# Side-chain replacements in a minibinder against 14 kDa phosphohistidine phosphatase

The binder covers a mixed surface on the 14 kDa phosphohistidine phosphatase of Cypriniformes, the carps and their relatives. A loop offers aromatic rings, a methionine and exposed backbone, while a nearby helix and strand carry acidic side chains.

Target sequence: MSAERLAKIPEVDLDPNGVFKYVLIRVHSKDDDSYVDIVRGYAWAEYHADIYDRVSGELERAGGVDCECLGGGRIKHDQDAKKIHVYGYSMGFGRAKHSVSTEKIKTHYPDYEVTWADEGY

Starting binder, 67 residues: QIFSKERLKDIVKLFAQKDPKAFKEFMEALKELIKANAAGNEKKERKEKKKVQKIIRKAQRKSGVKD

Modelled complex:
């Protein structure tokens, strides 16, 4: 039940090109102690909270989960060069652990060079 | 550390827009977060972290300062 529910949630969803805000979200199962961490980044967001509110709202309305924002930053997605760089922080949510986000992104973009830094914004 | 230098500068700048009520709320929530972290109380730490995040988010939207 909880494993099946969590497995249906895509771990990574990013806009295909540009420099945009991203958040790292922990999706807790309400049924047990299990969770999945997911990466979401979109150019439409004026604030990191816009991403978190939309994503957490959709997931929580579907039921069975409770979300927690683990921080944010920015992503530079250069689709032509097949490069993704993860950096920065969110004023409201703090700095995500970019090494965690990067490892997830690598599994979704296996042919990409994916790098991260704690500096920048 | 709970806040990076860069994040702390941004938060101080946000409250320098003369919102003393929001600043007071932030300082109170931050104090409780620090206490929960020091005590190893993960459930309370998560709760207090959400409060701090909410206060900052509200102030950002009110001021128009984007991150």
């Amino acid at each position: 039940m909880s494993a099946e529910r969590l497995a249906k949630i895509p771990e990574v969803d990013l806009d295909p090109n540009g420099v945009f805000k991203y958040v790292l979200i922990r999706v807790h199962s309400k049924d047990d102690d299990s969770y999945v961490d997911i990466v979401r980044g979109y150019a439409w967001a004026e604030y990191h909270a816009d991403i978190y509110d939309r994503v957490s709202g959709e997931l929580e309305r579907a039921g069975g989960v409770d979300c927690e924002c683990l921080g944010g930053g920015r992503i530079k997605h250069d689709q032509d060069a097949k490069k993704i760089h993860v950096y920065g922080y969110s004023m409201g949510f703090g700095r995500a652990k970019h090494s965690v986000s990067t490892e997830k992104i690598k599994t979704h973009y296996p042919d990409y060079e994916v790098t991260w830094a704690d500096e920048g914004y | 550390q709970i806040f990076s230098k860069e994040r702390l500068k941004d938060i101080v700048k946000l409250f320098a827009q003369k919102d003393p009520k929001a600043f007071k709320e932030f300082m109170e929530a931050l104090k409780e977060l620090i206490k929960a972290n020091a005590a190893g109380n993960e459930k309370k730490e998560r709760k207090e972290k959400k409060k701090v995040q909410k206060i900052i988010r509200k102030a950002q939207r009110k001021s128009g300062v984007k991150d």

The binder's first helix meets the target loop from Tyr89 to Gly94. Its third helix runs from the target's Asp66 and Glu68, past Phe93, to Tyr47 and Asp50, and its tail ends beside the target's His48. All structures and binding effects described here come from computer prediction, not from experiment. Each mutant is built on, and compared with, the best design so far, called the incumbent.

## E6K

This replacement is predicted to be harmless. In the binder's first helix, Glu6 rests against the target's Tyr89 and hydrogen-bonds to it through its own backbone. Lys6 keeps the packing but loses the bond, which suggests that neither this bond nor the negative charge is essential. The starting design remains the incumbent.

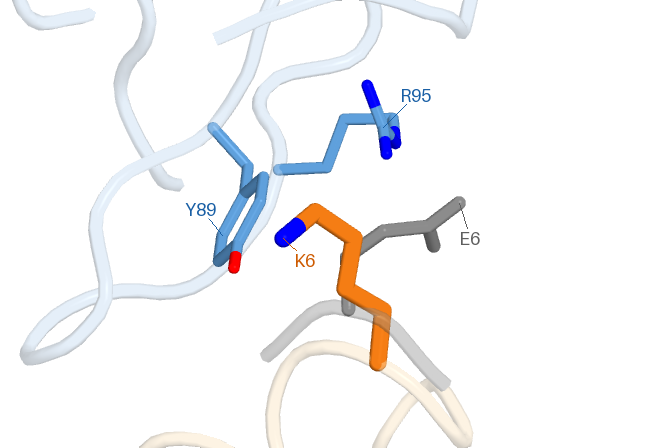
E6K beside the target's Tyr89 and Arg95, with the old side chain gray, the new one orange and target residues blue. Dashes in these pictures mark polar contacts in a single prediction; the text follows the consensus of the predictions, so the two can differ.

## R7Y + R46M + Q53N

The predicted effect is negative, and the mutant is dropped. It cannot be placed reliably on the target, so its contacts are unknown. In the incumbent, binder Arg7 hydrogen-bonds to the backbone of target Met91 and Gly92, binder Arg46 pairs with target Asp66 and Glu68, and binder Gln53 lies against target Phe93. Methionine cannot form those salt bridges, but any of the replacements could be responsible.

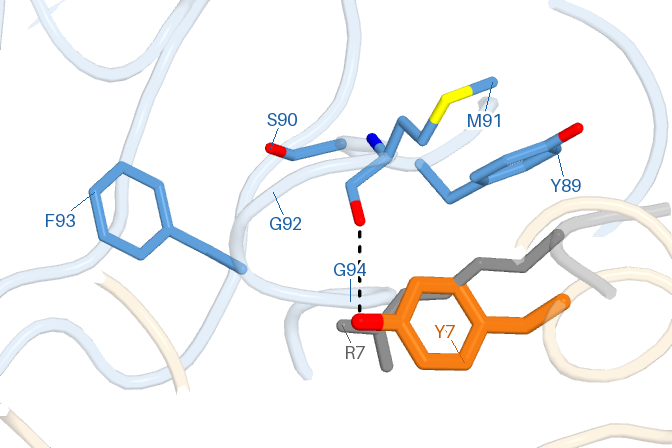
R7Y and the target loop from Tyr89 to Gly94.

## S4T + R57K + R61E

Predicted affinity is about unchanged, and the incumbent stays. In the binder's third helix, Glu61 gives up the arginine's salt bridge and puts a negative charge near the target's Asp50. Binder Lys57, however, now pairs with target Asp50 and Asp53, which may compensate. Near the binder's N-terminus, Thr4 loses the serine's faint contact with target Arg95.

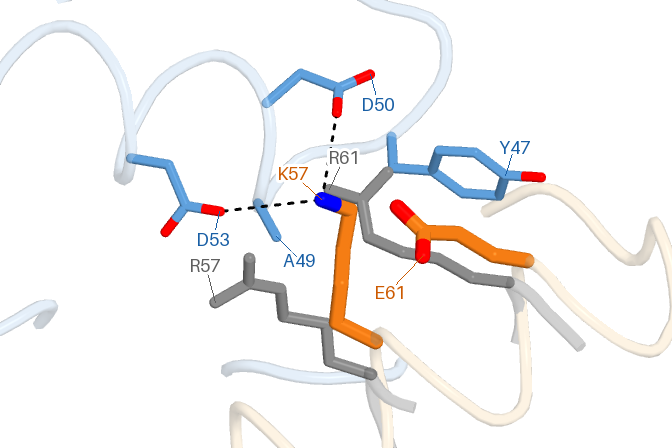
R57K and R61E with the target's Tyr47, Ala49, Asp50 and Asp53.

## E6Q + R7Y + K66M

The predicted effect is neutral, so none of these is kept. Like the arginine, binder Tyr7 lies against target Tyr89, Met91 and Gly94 and bonds to the Met91 backbone, though the bond to Gly92 is gone. Binder Gln6 lets go of target Tyr89, and Met66 in the tail keeps target Glu46 but loses Tyr47. Tyrosine at position 7 thus appears tolerable in this company.

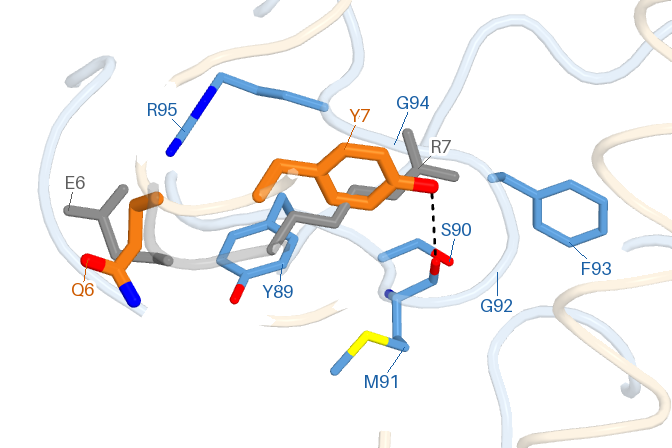
R7Y and E6Q beside the target's Tyr89, Met91, Gly94 and Arg95.

## E6Y + Q53F + R57H

This combination is predicted to be harmless and does not displace the incumbent. Binder Phe53 preserves the contact with target Phe93, and binder His57 reaches beyond target Ala49 to Gly92 and Phe93. Binder Tyr6 bonds to the target's Gly92 backbone, while binder Arg7 shifts from Met91 and Gly92 to a bond with Tyr89. The added rings seem to rearrange contacts without net gain.

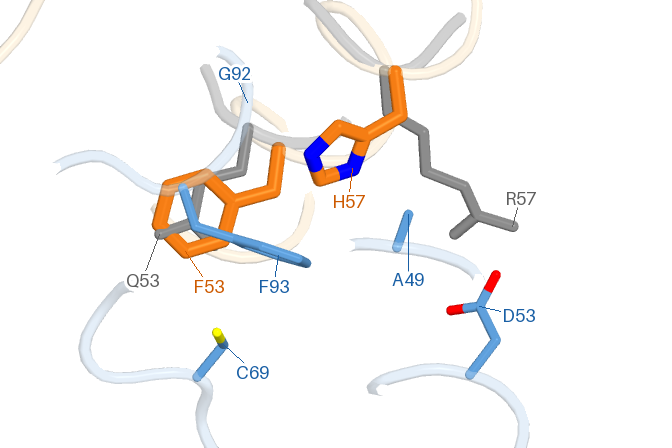
R57H and Q53F near the target's Ala49, Gly92 and Phe93.

## R7Q

Predicted affinity increases, and this mutant becomes the incumbent. Binder Gln7 keeps the arginine's packing and hydrogen bond at target Met91, but gives up Tyr89, Gly92 and Gly94. Elsewhere, binder Leu14 gains contact with Met91 as Ile56 loses it, and binder Lys50 bonds to the backbone of target Cys67. A shorter, neutral side chain may let the helices settle better while still satisfying the loop's backbone.

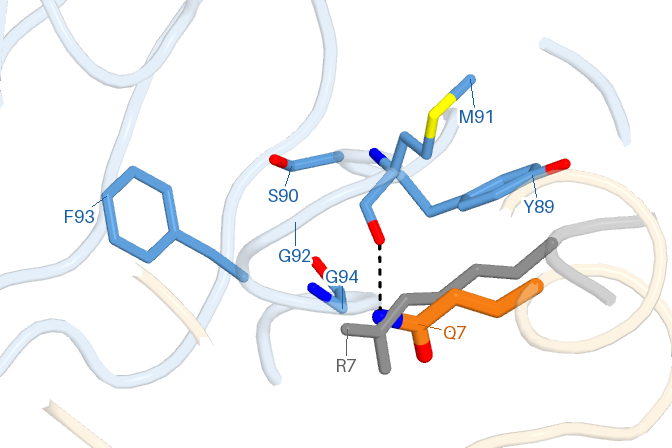
R7Q against the target loop around Met91.

## K49Q

This replacement is predicted to diminish binding and is discarded. Lys49, in the binder's third helix, forms a salt bridge with the target's Glu68, whereas Gln49 finds no lasting partner. Binder Arg61 also leaves target Tyr47, and binder Asp67 leaves target Met91. Since only one residue changes, positive charge facing the acidic strand probably matters here.

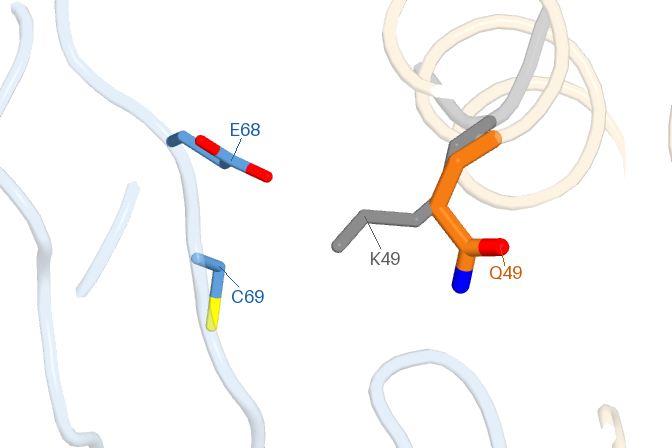
K49Q opposite the target's Glu68 and Cys69.

## F3Y + K66R + D67E

The mutant is expected to be a weaker binder, so the incumbent stands. In the tail, Arg66 keeps the lysine's salt bridge with target Glu46 but leaves Tyr47. The longer binder Glu67 retains the aspartate's hydrogen bonds, yet lies against target Tyr47 in place of Met91. Binder Tyr3 merely brushes target Gly92. These small shifts do not clearly explain the loss.

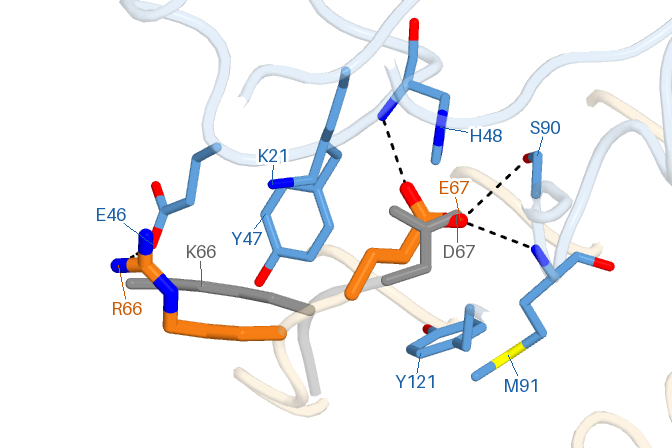
D67E and K66R with the target's Glu46, Tyr47, His48, Ser90 and Met91.

## Q53N

Predicted affinity decreases, and the binder keeps Gln53. Asn53 still touches the target's Phe93 and adds Gly92, but binder Lys49 and Lys50 lose their links to target Glu68 and Cys67. On target Met91, binder Ile11 and Ile56 take over from Leu14. The shorter side chain may draw the helix toward the loop at the strand's expense, which would fit the earlier tolerance of the larger phenylalanine.

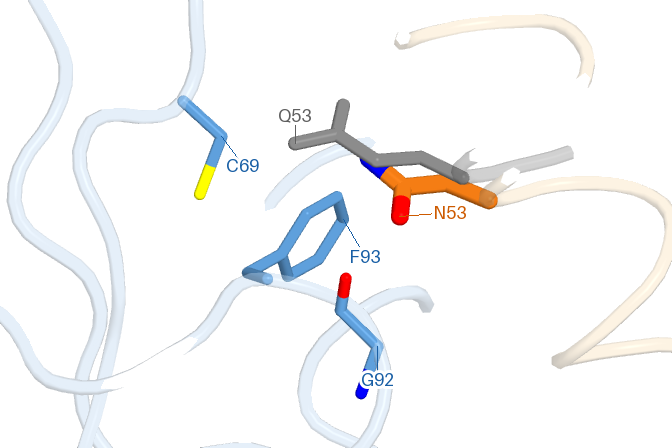
Q53N beside the target's Cys69, Gly92 and Phe93.

## I11V + Q60L + R61W

Together these are predicted to be harmless, and they are not adopted. Binder Leu60 keeps the glutamine's contact with target Tyr47 but not Met91. Binder Trp61 only grazes Tyr47 and forfeits the arginine's salt bridges to target Asp50 and Asp53, so these appear dispensable here. Binder Val11, like the isoleucine, stays at the fringe of Met91.

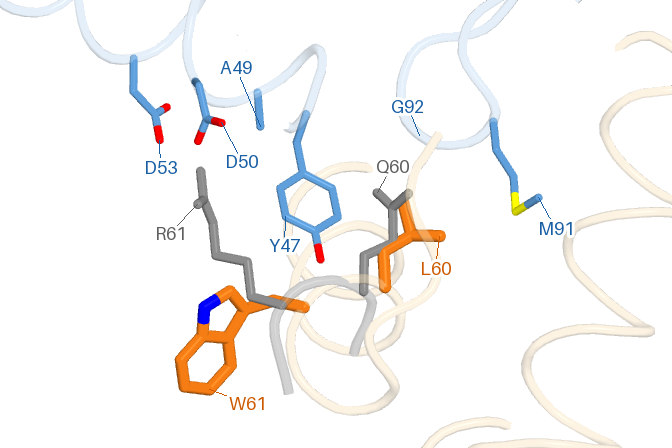
R61W and Q60L near the target's Tyr47, Asp50, Asp53 and Met91.

## D67N

This replacement is predicted to boost binding and joins R7Q in the incumbent. The binder's terminal Asp67 hydrogen-bonds to target His48, Ser90, Arg74 and the Met91 backbone. Asn67 exchanges this network for a backbone-to-backbone bond with Met91 and contact with target Tyr121. The contacts alone do not explain the gain, though a neutral amide may be cheaper to take out of water than a carboxylate.

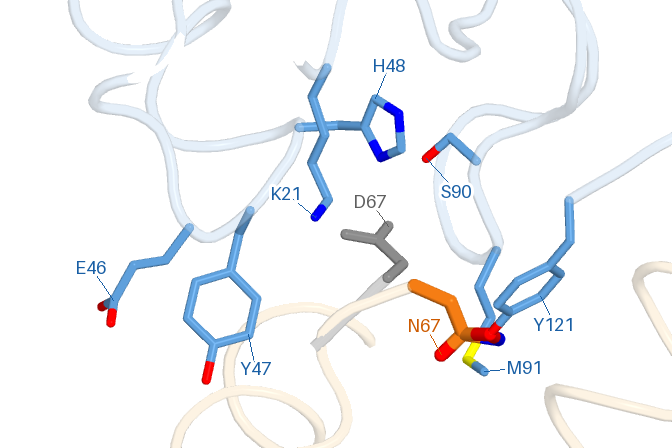
D67N among the target's His48, Ser90, Met91 and Tyr121.

## Q1P

The predicted effect is neutral, and Gln1 stays. Neither glutamine nor proline at the binder's N-terminus makes lasting contact with the target, so there is probably little to gain or lose.

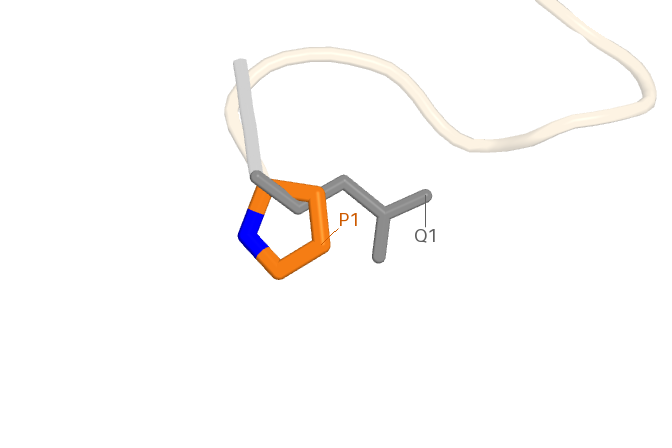
Q1P, with no target residue close enough to be drawn.

## D10Y + I56D + N67L

This mutant is expected to be a far weaker binder and is rejected. No dependable bound arrangement emerges. The replacements remove the binder carboxylate that bonds to target Tyr89, put a charge where binder Ile56 meets target Gly92, and make the terminal side chain nonpolar. Each is a plausible liability, but their effects cannot be separated.

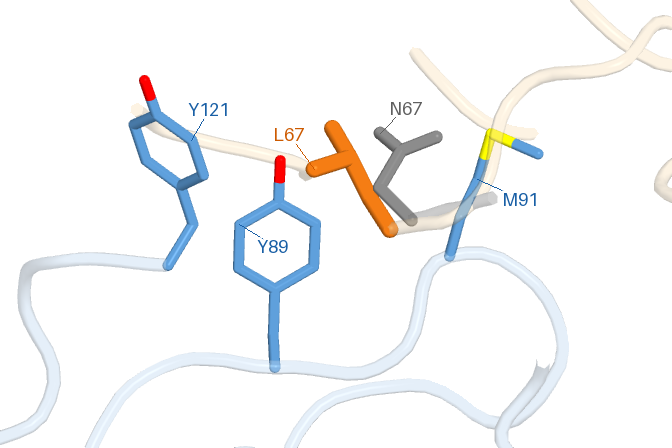
N67L with the target's Tyr89, Met91 and Tyr121.

## I11H + R57Y + Q60E

Predicted affinity decreases sharply, leaving the incumbent in place. Locally, binder His11 gains a bond to the target's Met91 backbone, and binder Glu60 keeps contact with target Tyr47 and Met91. Binder Tyr57 trades a salt bridge to target Asp53 for a hydrogen bond to Asp50. However, binder Lys49 loses target Glu68, and binder Asn67 loses its backbone pairing with Met91 while forming other bonds. A new negative charge near the acidic helix may hurt, but the contacts leave the size of the drop unexplained.

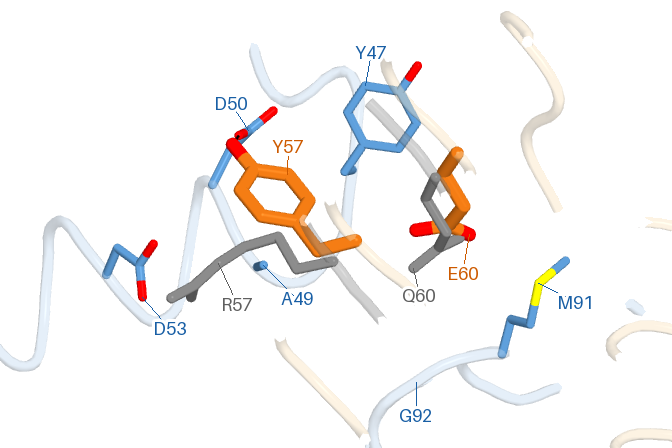
R57Y and Q60E facing the target's Tyr47, Asp50, Asp53 and Met91.

## R57L

This replacement is predicted to be harmless but is not retained. Binder Leu57 lies against target Tyr47 and Ala49, without the arginine's salt bridge to Asp53, so position 57 apparently needs no charge. Binder Lys49 also loses target Glu68, perhaps offset by binder Ile11 and Ile56 settling against target Met91.

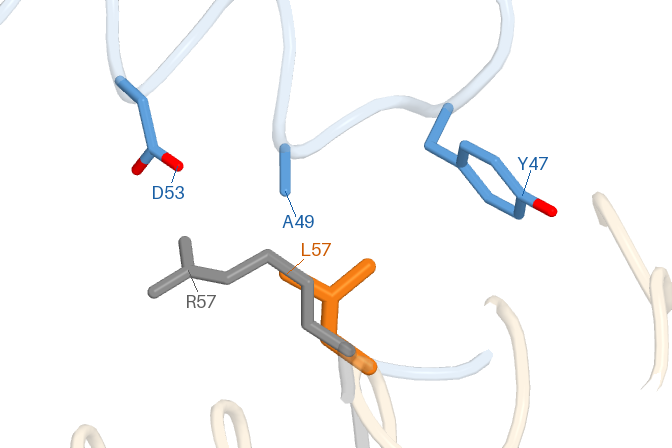
R57L beside the target's Tyr47, Ala49 and Asp53.

## F3M + D10E + R57A

The predicted effect is strongly positive, and all three replacements enter the incumbent. Binder Glu10 keeps the aspartate's bond to target Tyr89 and contact with Met91, and its longer chain now also rests on the tyrosine. Binder Ala57 gives up the salt bridge to target Asp53 and only skims Ala49, while binder Met3, like the phenylalanine, has no stable partner.

Elsewhere, binder Lys49 gains a bond to the target's Cys69 backbone, Lys50 a salt bridge to target Glu60, and Asn67 a bond to target Tyr89. Binder Glu6 releases target Tyr89 and Arg95. Longer reach at 10 and less bulk at 57 may seat the helices better, but no replacement can be credited alone.

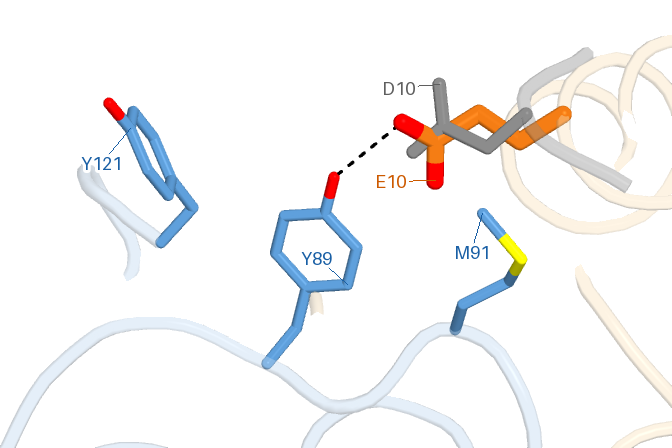
D10E with the target's Tyr89, Met91 and Tyr121.

## E6K + I56V + N67D

The combination is predicted to be harmful and is set aside. Binder Asp67 returns to target His48, Ser90 and Arg74, losing the asparagine's Tyr89 bond and backbone pairing with Met91. Binder Lys6 touches target Tyr89 but approaches the like-charged Arg95, while binder Val56 keeps the contact with Gly92. The reversal at 67 is a likely contributor, given the earlier result for D67N alone.

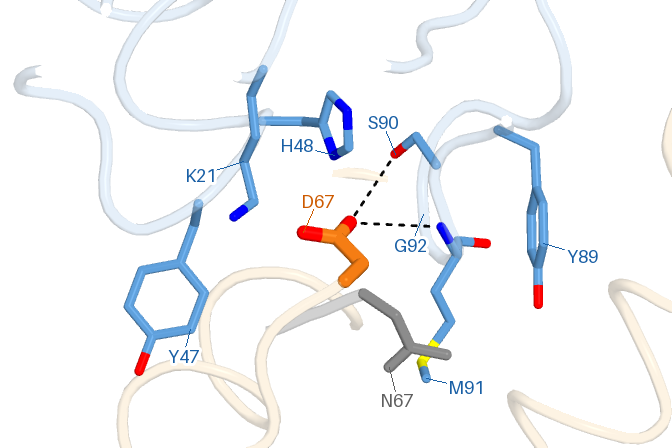
N67D among the target's His48, Tyr89, Ser90 and Met91.

## The final design and what the target wants

The best design carries F3M + R7Q + D10E + R57A + D67N. It is expected to be a far stronger binder than the starting sequence, and its interface is predicted with confidence.

Final binder: QIMSKEQLKEIVKLFAQKDPKAFKEFMEALKELIKANAAGNEKKERKEKKKVQKIIAKAQRKSGVKN

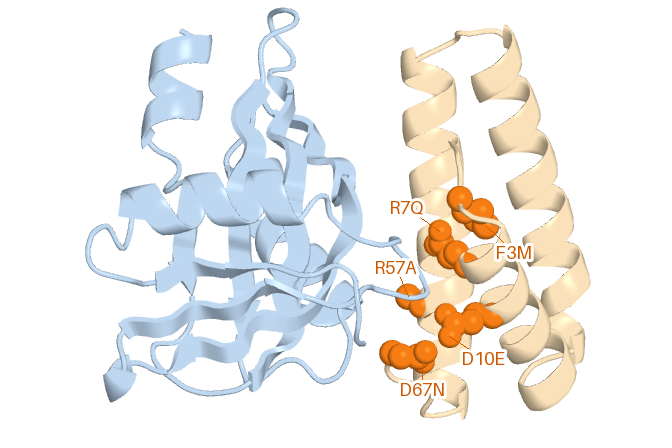
The whole final complex, with the target pale blue, the binder pale orange and side chains that differ from the start as orange spheres.

The predictions favor a binder that surrounds the target's Tyr89 and Met91. Neutral amides at binder positions 7 and 67 have the clearest support, each from a single replacement. Glutamate at 10 and alanine at 57 are favored only as a set with Met3. Binder Leu14, Ile56 and Gln60 complete the packing around target Met91 and Gly92, and position 53 appears to need at least glutamine's length against Phe93.

Toward the target's Glu60, Asp66 and Glu68, the favored design presents positive side chains at 46, 49 and 50, of which only Lys49 is tested alone. Binder Arg61 and Lys66 engage the region around target Tyr47 but seem more replaceable, and positions 1 and 6 look permissive.

The predictions argue against neutralizing binder Lys49, shortening Gln53 or ending the chain with an acidic side chain. Aspartate at 56 and glutamate at 60 are suspect, although both are seen only in combinations. Extra hydrogen bonds do not by themselves signal higher predicted affinity.